# Shaping a nanobody against a DRTGG domain

The target is a DRTGG domain-containing protein from Acidobacteriota, possibly a single domain of it. The site centers on a helix whose surface mixes nonpolar and charged side chains, flanked by loops and strands. The binder is a 118-residue nanobody.

Target sequence: MLLRSIVALLDCEVICGHEVLDIEVPFCFAADLMSDVLAFSAPDSLLITGLTSVQSVHTAHVADCRGILFVSGKQPSPEALKLARDNSIPLLATAHSMADSCGILLHHGLSPASKA

Starting nanobody: QVQLVESGGGLVQAGGSLRLSCAASGSTFSNLVIGWYRQAPGKQRDFLAVIDTDDDADYADSVKGRFTISRDNAKNTAYLQMNSLKVEDTAVYYCAAADTDKGGDAYWGQGTQVTVSS

In silico complex, binder last:
């Protein structure tokens, strides 16, 4: 699924990363605990989170995530935003809850990350 | 425990300039990454500018060249200089800060209204 399609499905604000909206996103992974992202996500996943601190961006970078979707109308901290822009990591925001965001994306054929 | 107070908003004619201030207390100011955002009625909050602890700044494409973020650590204050204002710049303007030593969520100010008239 293109990142642009995710933006349309969830009515996202594109906080940064407008230049990479045509990348393919094969998986999503939803978590607020970044140790779970490191342990259980797959590379190239969209990270779906309510964690707005810089730790979400550090973790997404280390885990090779394709971007971050902040749920429930949450906005990344200025530190998280600065780091994401410096590293060209796309940041999205949606008013949808985590559960609604996951449900909409999975209904439209995005696969959940499955770490073996 | 960081408290942020925006000031300098008001009514300005299109083509004019305005300087917003964000005064911070309750933290070591030099440790703060500071951002400016705005929200127009019925719209989502938009990122405008961010400045890190080393004075490295970044801007949204929509305001690049017109807006300048700066900081004065001696006064515990960040600024947003807004030039060539347009009616579309009418919004409530917010500052936000994150403490690099403590991590966690951002602190937000209460906002200041900027109205640009033709």
């Amino acid at each position: 699924m293109l990142l642009r399609s995710i933006v349309a499905l969830l009515d996202c604000e594109v906080i940064c990363g407008h230049e990479v909206l045509d990348i393919e996103v094969p998986f999503c992974f939803a978590a607020d605990l970044m140790s779970d992202v490191l342990a259980f996500s797959a590379p190239d996943s969209l990270l779906i989170t309510g964690l707005t601190s810089v730790q979400s961006v550090h973790t997404a970078h280390v885990a090779d995530c394709r971007g971050i979707l902040f749920v429930s109308g949450k906005q990344p901290s200025p530190e998280a935003l600065k780091l994401a822009r410096d590293n060209s990591i796309p940041l999205l925001a949606t008013a949808h809850s985590m559960a609604d965001s996951c449900g909409i994306l999975l209904h439209h054929g995005l696969s959940p990350a499955s770490k073996a | 425990q960081v408290q942020l107070v925006e000031s300098g908003g008001g009514l300005v004619q299109a083509g004019g300039s305005l300087r917003l201030s964000c005064a911070a207390s309750g933290s070591t100011f030099s440790n703060l990454v500071i951002g400016w955002y705005r929200q127009a009625p019925g719209k989502q909050r938009d990122f405008l500018a961010v400045i890190d602890t080393d004075d490295d700044a970044d801007y949204a494409d929509s305001v690049k060249g017109r807006f300048t973020i700066s900081r004065d650590n001696a006064k515990n204050t960040a600024y947003l200089q807004m030039n060539s204002l347009k009616v579309e710049d009418t919004a409530v303007y917010y500052c936000a800060a994150a403490d690099t030593d403590k991590g966690g969520d951002a602190y937000w100010g209460q906002g200041t209204q900027v109205t640009v008239s033709s």

Numbering is sequential along each chain, not by an antibody scheme. Every structure and every effect described here comes from computation rather than measurement. Each variant is built on the running best, initially the starting nanobody, and its substitutions carry forward only if predicted binding improves.

## V33L, A98D and T100R

The binder's Val33, in CDR1, rests against target Pro78 and Glu79. In CDR3, Ala98 grazes target Ser77 through Glu79, and Thr100 touches Glu79. The binder with V33L, A98D and T100R is predicted to roughly match the running best, which stays.

Leu33 trades Pro78 for target Lys82, Asp98 hydrogen-bonds to Ser77 and the Glu79 backbone, and Arg100 hardly reaches Glu79. Binder Asp105 loses its hydrogen bond to target Thr52. Gains and losses may cancel.

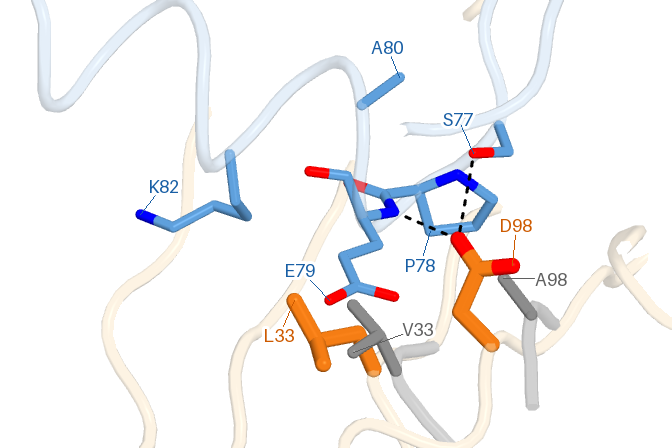
A98D and V33L beside Ser77, Pro78, Glu79 and Lys82, with old side chains gray, new ones orange and target residues blue. Each close-up shows one of several predicted models, with close polar atoms joined by dashes; the text goes by what most predictions agree on, which may be fewer bonds.

## D52G

Asp52, in the binder's CDR2, lies against target Lys82. All told, the D52G variant is predicted to bind more weakly.

No reliable bound arrangement emerges. Glycine removes the side chain beside the lysine and loosens the backbone, which this particular version of the binder may tolerate poorly.

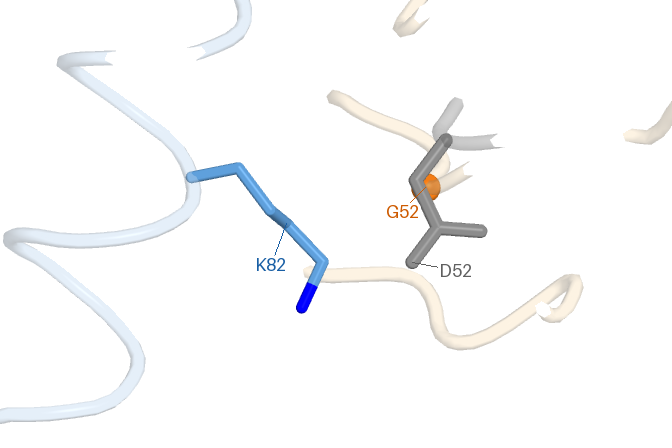
D52G beside target Lys82.

## V33L, D58W and D99E

Val33 touches target Pro78 and Glu79, and CDR3's Asp99 skims Glu79. Asp58, in CDR2, meets target Lys82 and forms a salt bridge with Arg85, but sits near the like-charged Asp86. For the variant with V33L, D58W and D99E, the predicted result is a gain, making it the running best.

Leu33 adds Lys82 to its contacts, Trp58 covers target Leu81, Lys82 and Arg85, and Glu99 stays peripheral. Lysine and arginine have long nonpolar stems, so an aromatic ring across them may be worth more than an exposed salt bridge. The substitutions arrive together, however, so none can claim the gain.

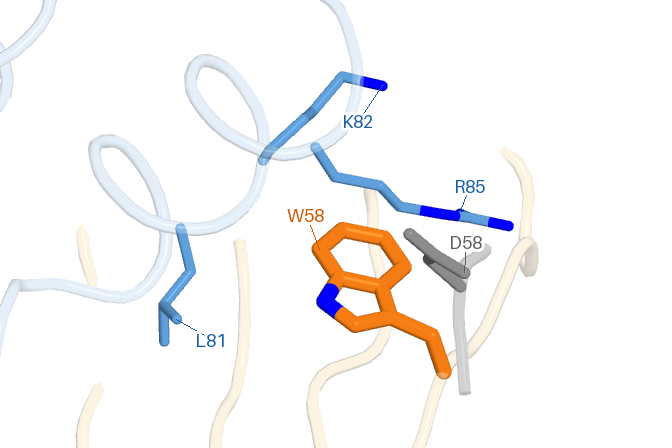
D58W beside target Leu81, Lys82 and Arg85.

## A106F

Ala106, in CDR3, nestles against target Ser77. Owing to A106F, the modelled complex weakens greatly.

The binder no longer finds a dependable placement. A phenyl ring probably cannot fit where a methyl group already meets the target.

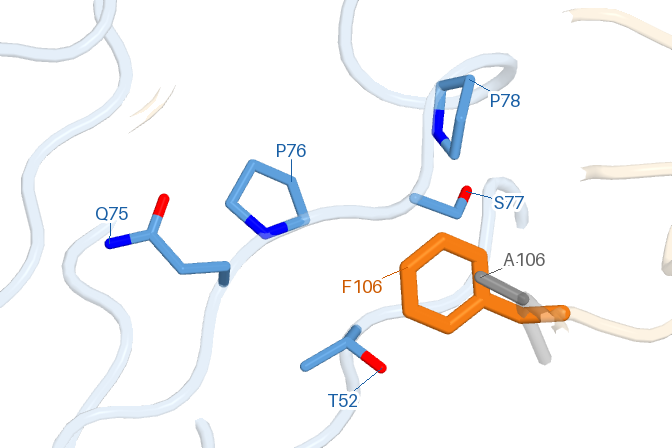
A106F near target Gln75, Pro76, Ser77 and Pro78.

## I34L and D56S

CDR1's Ile34 only brushes target Pro78, while CDR2's Asp56 now forms a salt bridge with target Arg85. If I34L and D56S were made, binding would probably be severely compromised.

The model gives no trustworthy complex. Serine cannot supply the charge that pairs with arginine, and leucine may disturb the nanobody's own packing. Either could be responsible.

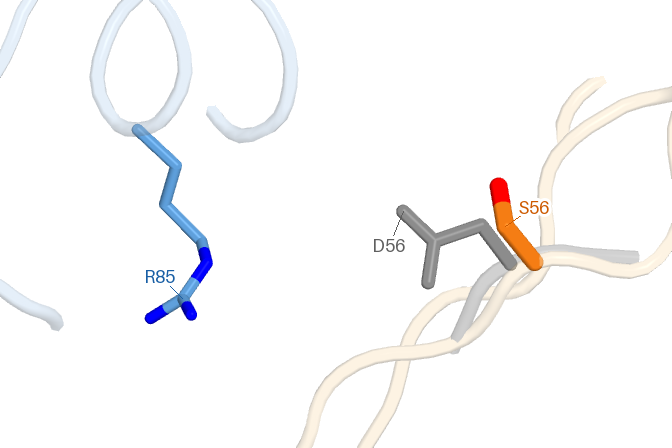
D56S beside target Arg85.

## W58N and D101N

Trp58 spans target Leu81, Lys82 and Arg85. Asp101, in CDR3, hydrogen-bonds through its backbone to target Glu79, despite their like charges. Once W58N and D101N are introduced, the predicted interaction weakens sharply.

The binding arrangement becomes uncertain. Asparagine could preserve a backbone bond at 101 but cannot replace tryptophan's broad surface, making position 58 the likelier cause.

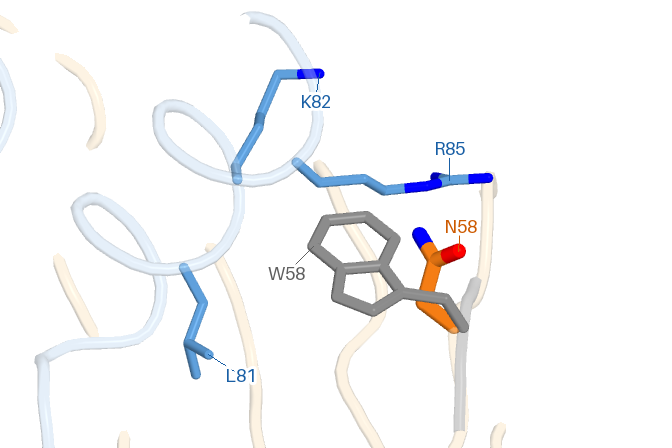
W58N, laid onto the earlier design's pose, beside target Leu81, Lys82 and Arg85.

## A98D

Ala98 now sits against target Pro78. The binder with A98D is predicted to outbind the running best, and replaces it.

Asp98 keeps that contact, leans on Glu79, and hydrogen-bonds to Ser77 and the Glu79 backbone. Backbone NH groups at the start of a helix lack partners within it, and aspartate is well suited to cap them. This apparently outweighs repulsion from the Glu79 side chain. The same substitution brought no net gain in the first variant, so its company seems to matter.

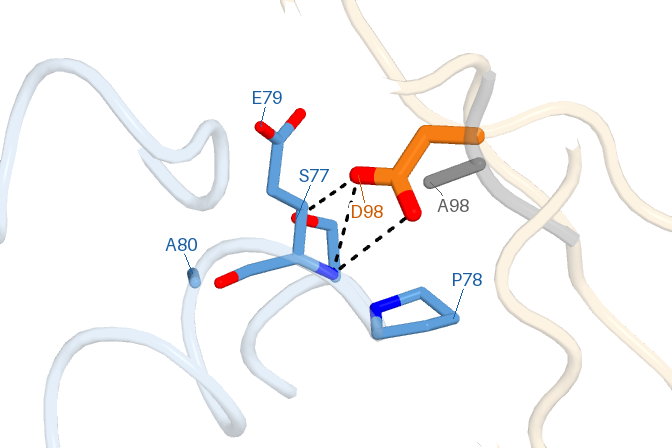
A98D beside target Ser77, Pro78, Glu79 and Ala80.

## A96L and D105E

In CDR3, Ala96 touches target Pro78 and Asp105 grazes target Ser53. All told, the variant with A96L and D105E is expected to bind far more weakly.

Leu96 still meets Pro78, while Glu105 has no lasting partner. Binder Gln44, Phe47 and Ala106 lose contacts with target Ala95, Glu13 and Ser77, respectively. The larger leucine may wedge the surfaces apart.

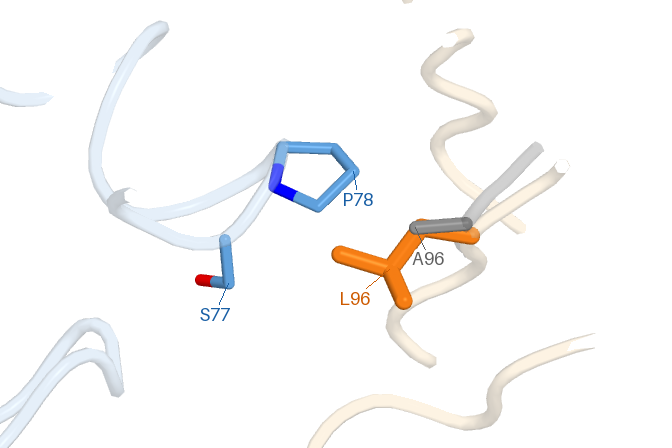
A96L beside target Ser77 and Pro78.

## L33T and D98S

Leu33 contacts target Pro78, Glu79 and Lys82, and Asp98 caps the helix. With L33T and D98S, the predicted result is a loss relative to the running best.

Thr33 gains a hydrogen bond to Glu79 but gives up Lys82. Ser98 touches Glu79 without the capping bonds, and binder Asp101 loses its backbone bond to that residue. The new polar contact seems too little compensation.

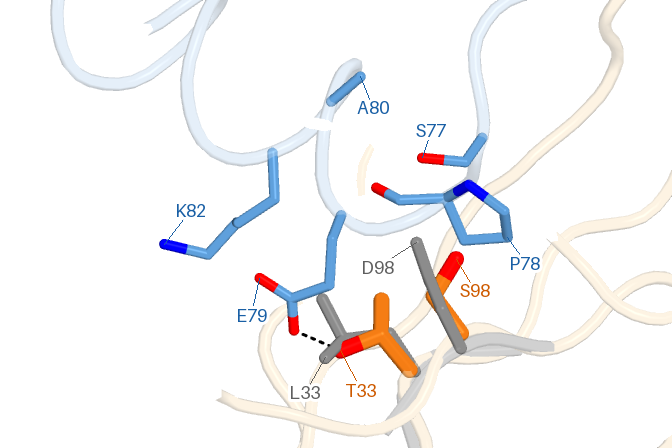
D98S and L33T beside target Ser77, Pro78, Glu79 and Lys82.

## V50F, A96F and D98Y

CDR2's Val50 joins Ala96 and Asp98 around target Pro78. Owing to V50F, A96F and D98Y together, the complex is predicted to weaken drastically.

No convincing fit is found. The aromatic rings probably overcrowd the space around the proline, and tyrosine also removes the capping carboxylate.

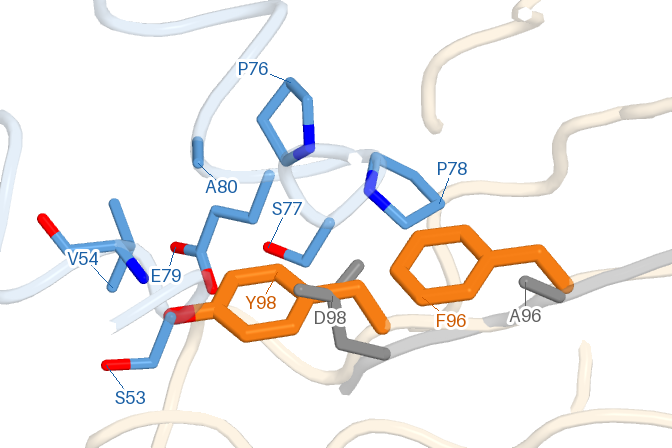
D98Y and A96F, laid onto the earlier design's pose, near target Ser77, Pro78 and Glu79.

## D98A and D105P

Asp98 bonds to target Ser77 and the Glu79 backbone, whereas Asp105 scarcely reaches target Ser53. If D98A and D105P were made, binding would probably be badly compromised.

The binder's position cannot be modelled with confidence. Alanine forfeits the cap, but earlier designs docked with Ala98, so proline may add damage by constraining CDR3.

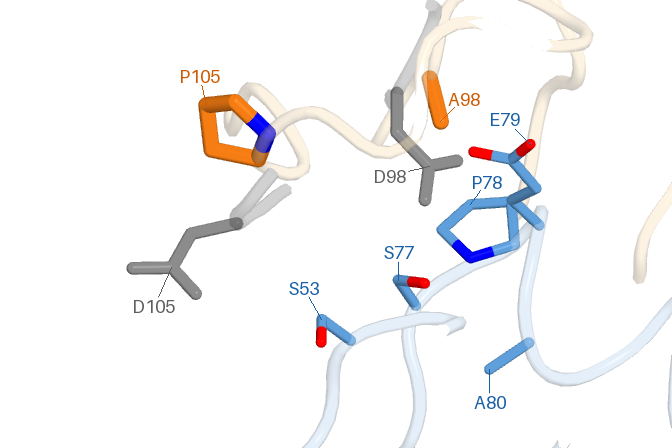
D98A and D105P near target Ser53, Ser77, Pro78 and Glu79.

## L33V and I34M

Leu33 lies across target Pro78, Glu79 and Lys82, and Ile34 is marginal to Pro78. Once L33V and I34M are introduced, the modelled interaction weakens substantially.

Both positions keep their partners, so local contacts explain little. Farther away, binder Gln44 and Phe47 lose contacts with target Ala95 and Glu13, while Trp58 gains target Cys16. Methionine might alter the nanobody's core and shift its seating.

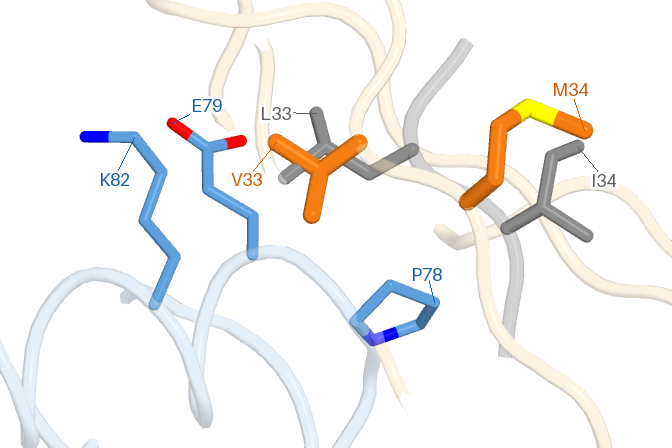
L33V and I34M beside target Pro78, Glu79 and Lys82.

## L33K, D52L and D101N

Leu33 touches target Pro78, Glu79 and Lys82, Asp52 now forms a salt bridge with Lys82, and Asp101's backbone bonds to Glu79. The binder with L33K, D52L and D101N is predicted to underperform the running best by a wide margin.

No well-defined complex results. Placing a lysine near target Lys82 while removing a neighboring acid may create repulsion, though the individual effects cannot be separated.

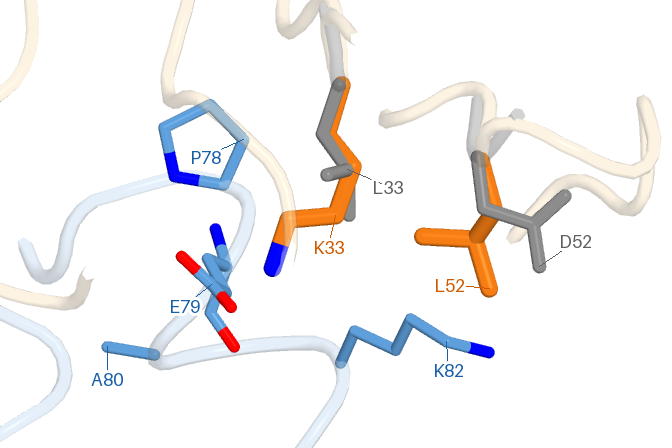
L33K and D52L, laid onto the earlier design's pose, near target Pro78, Glu79 and Lys82.

## G35Y and D52P

Gly35, in CDR1, sits at the fringe of target Pro78, and Asp52 pairs with target Lys82. All told, the variant with G35Y and D52P is predicted to bind much more weakly.

Its placement is unreliable. Tyrosine may fill space that Pro78 needs, and proline may distort CDR2.

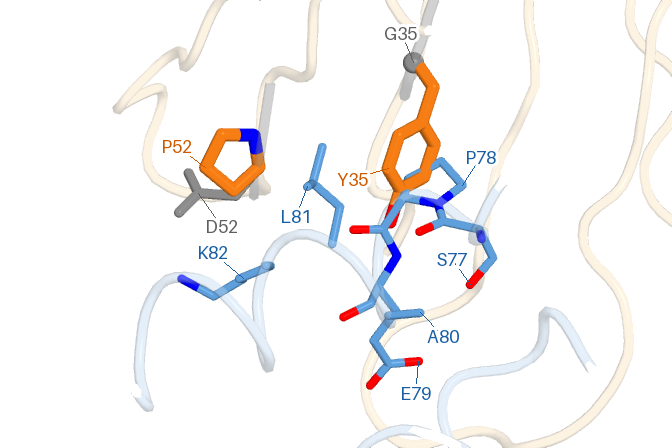
G35Y and D52P, laid onto the earlier design's pose, near target Pro78, Leu81 and Lys82.

## A106K

Ala106 still rests on target Ser77. For the A106K variant, the computed result is a large loss in binding.

As with phenylalanine, no credible arrangement appears. Since the aromatic and the flexible, charged side chain fare alike, size is the likely problem.

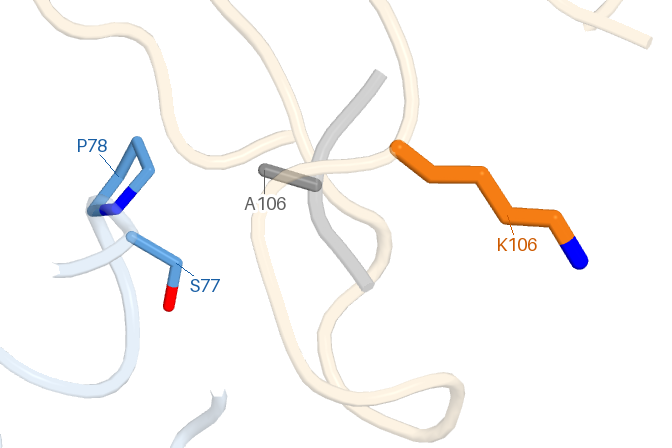
A106K beside target Ser77 and Pro78.

## T100R and D101G

Thr100 now only skims target Glu79, while Asp101 offers it a backbone hydrogen bond alongside a repelling charge. Owing to T100R and D101G, the predicted complex strengthens, and this variant becomes the running best.

Gly101 keeps the bond without the charge, and Arg100 makes little direct contact. A less negative loop plausibly suits Glu79. Both earlier variants containing D101N also removed that charge and fared poorly, but they carried other potentially disruptive substitutions.

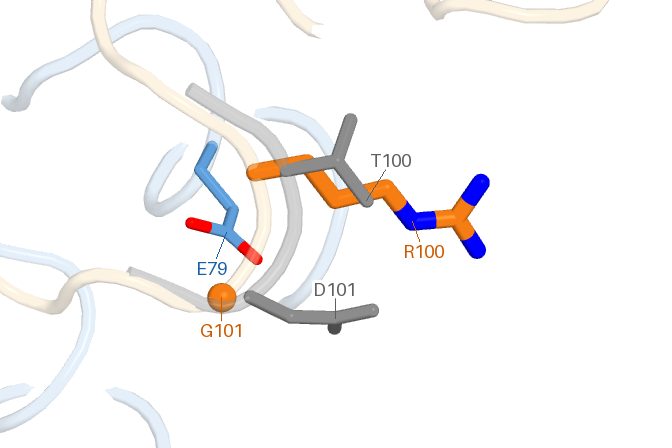
D101G and T100R beside target Glu79.

## D52G and A57N

In CDR2, Asp52 holds its salt bridge with target Lys82, and Ala57 lightly touches target Arg85. If D52G and A57N were made, binding would probably be improved, so both carry forward.

Neither new residue keeps a steady hold on the target, and the contacts do not explain the gain. D52G alone lowered predicted binding in the starting design. Asn57 or the intervening substitutions may let the loop accommodate glycine.

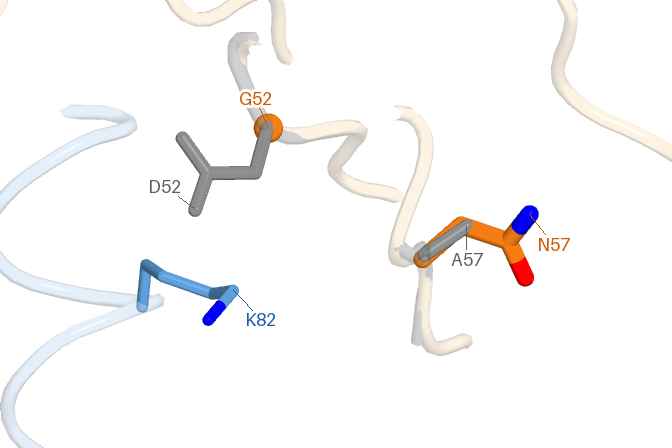
D52G and A57N beside target Lys82.

## A96V

Ala96 now has only glancing contact with target Pro78. Once A96V is introduced, the predicted interaction weakens greatly.

Val96 presses on Pro78 and binder Asp56 gains a salt bridge with target Arg85, but binder Arg45 and Val50 lose their packing against target Gln75 and Leu81. Even modest extra bulk seems to unseat the binder, consistent with the leucine and phenylalanine variants.

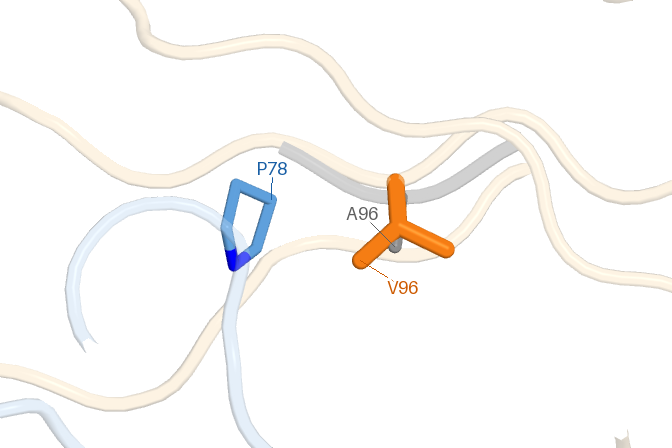
A96V beside target Pro78.

## What this target wants from a binder

The best design overall carries V33L, D52G, A57N, D58W, A98D, D99E, T100R and D101G. It has a confidently modelled interface and is predicted to bind far better than the start.

Final nanobody: QVQLVESGGGLVQAGGSLRLSCAASGSTFSNLLIGWYRQAPGKQRDFLAVIGTDDDNWYADSVKGRFTISRDNAKNTAYLQMNSLKVEDTAVYYCAADERGKGGDAYWGQGTQVTVSS

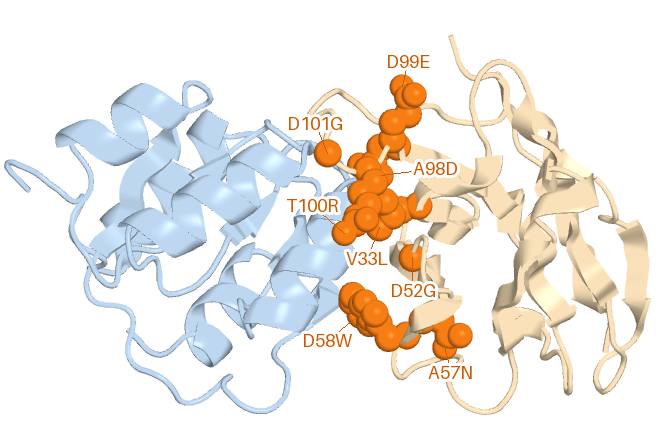
The whole final complex, with the target pale blue, the binder pale orange and side chains that differ from the start as orange spheres.

The predictions favor nonpolar coverage of the target helix: binder Leu33 over Pro78, Glu79 and Lys82, Val50 over Pro78 and Leu81, and Trp58 over Leu81, Arg85 and nearby Cys16. They favor precisely placed polar groups too. Binder Asp98, the only substitution to bring a gain alone, caps the helix. Position 101 bonds to target Glu79 through its backbone and needs no charge, while Asp56 provides an acid for target Lys82 or Arg85.

The framework also carries the modelled interface, although no variant tests it. Binder Tyr37 and Arg45 engage the loop around target Gln75, Gln44 bonds to the backbone of target Ala93 and Ala95, and Phe47 meets target Glu13, Ile15 and Leu81.

Above all, the predictions argue against bulk near target Ser77 and Pro78, favoring alanine at binder positions 96 and 106. Less conclusively, they discourage changing binder Ile34, Gly35 or Asp105. They also suggest judging each substitution in context, as glycine at 52 accompanies a loss in one design and a gain in another.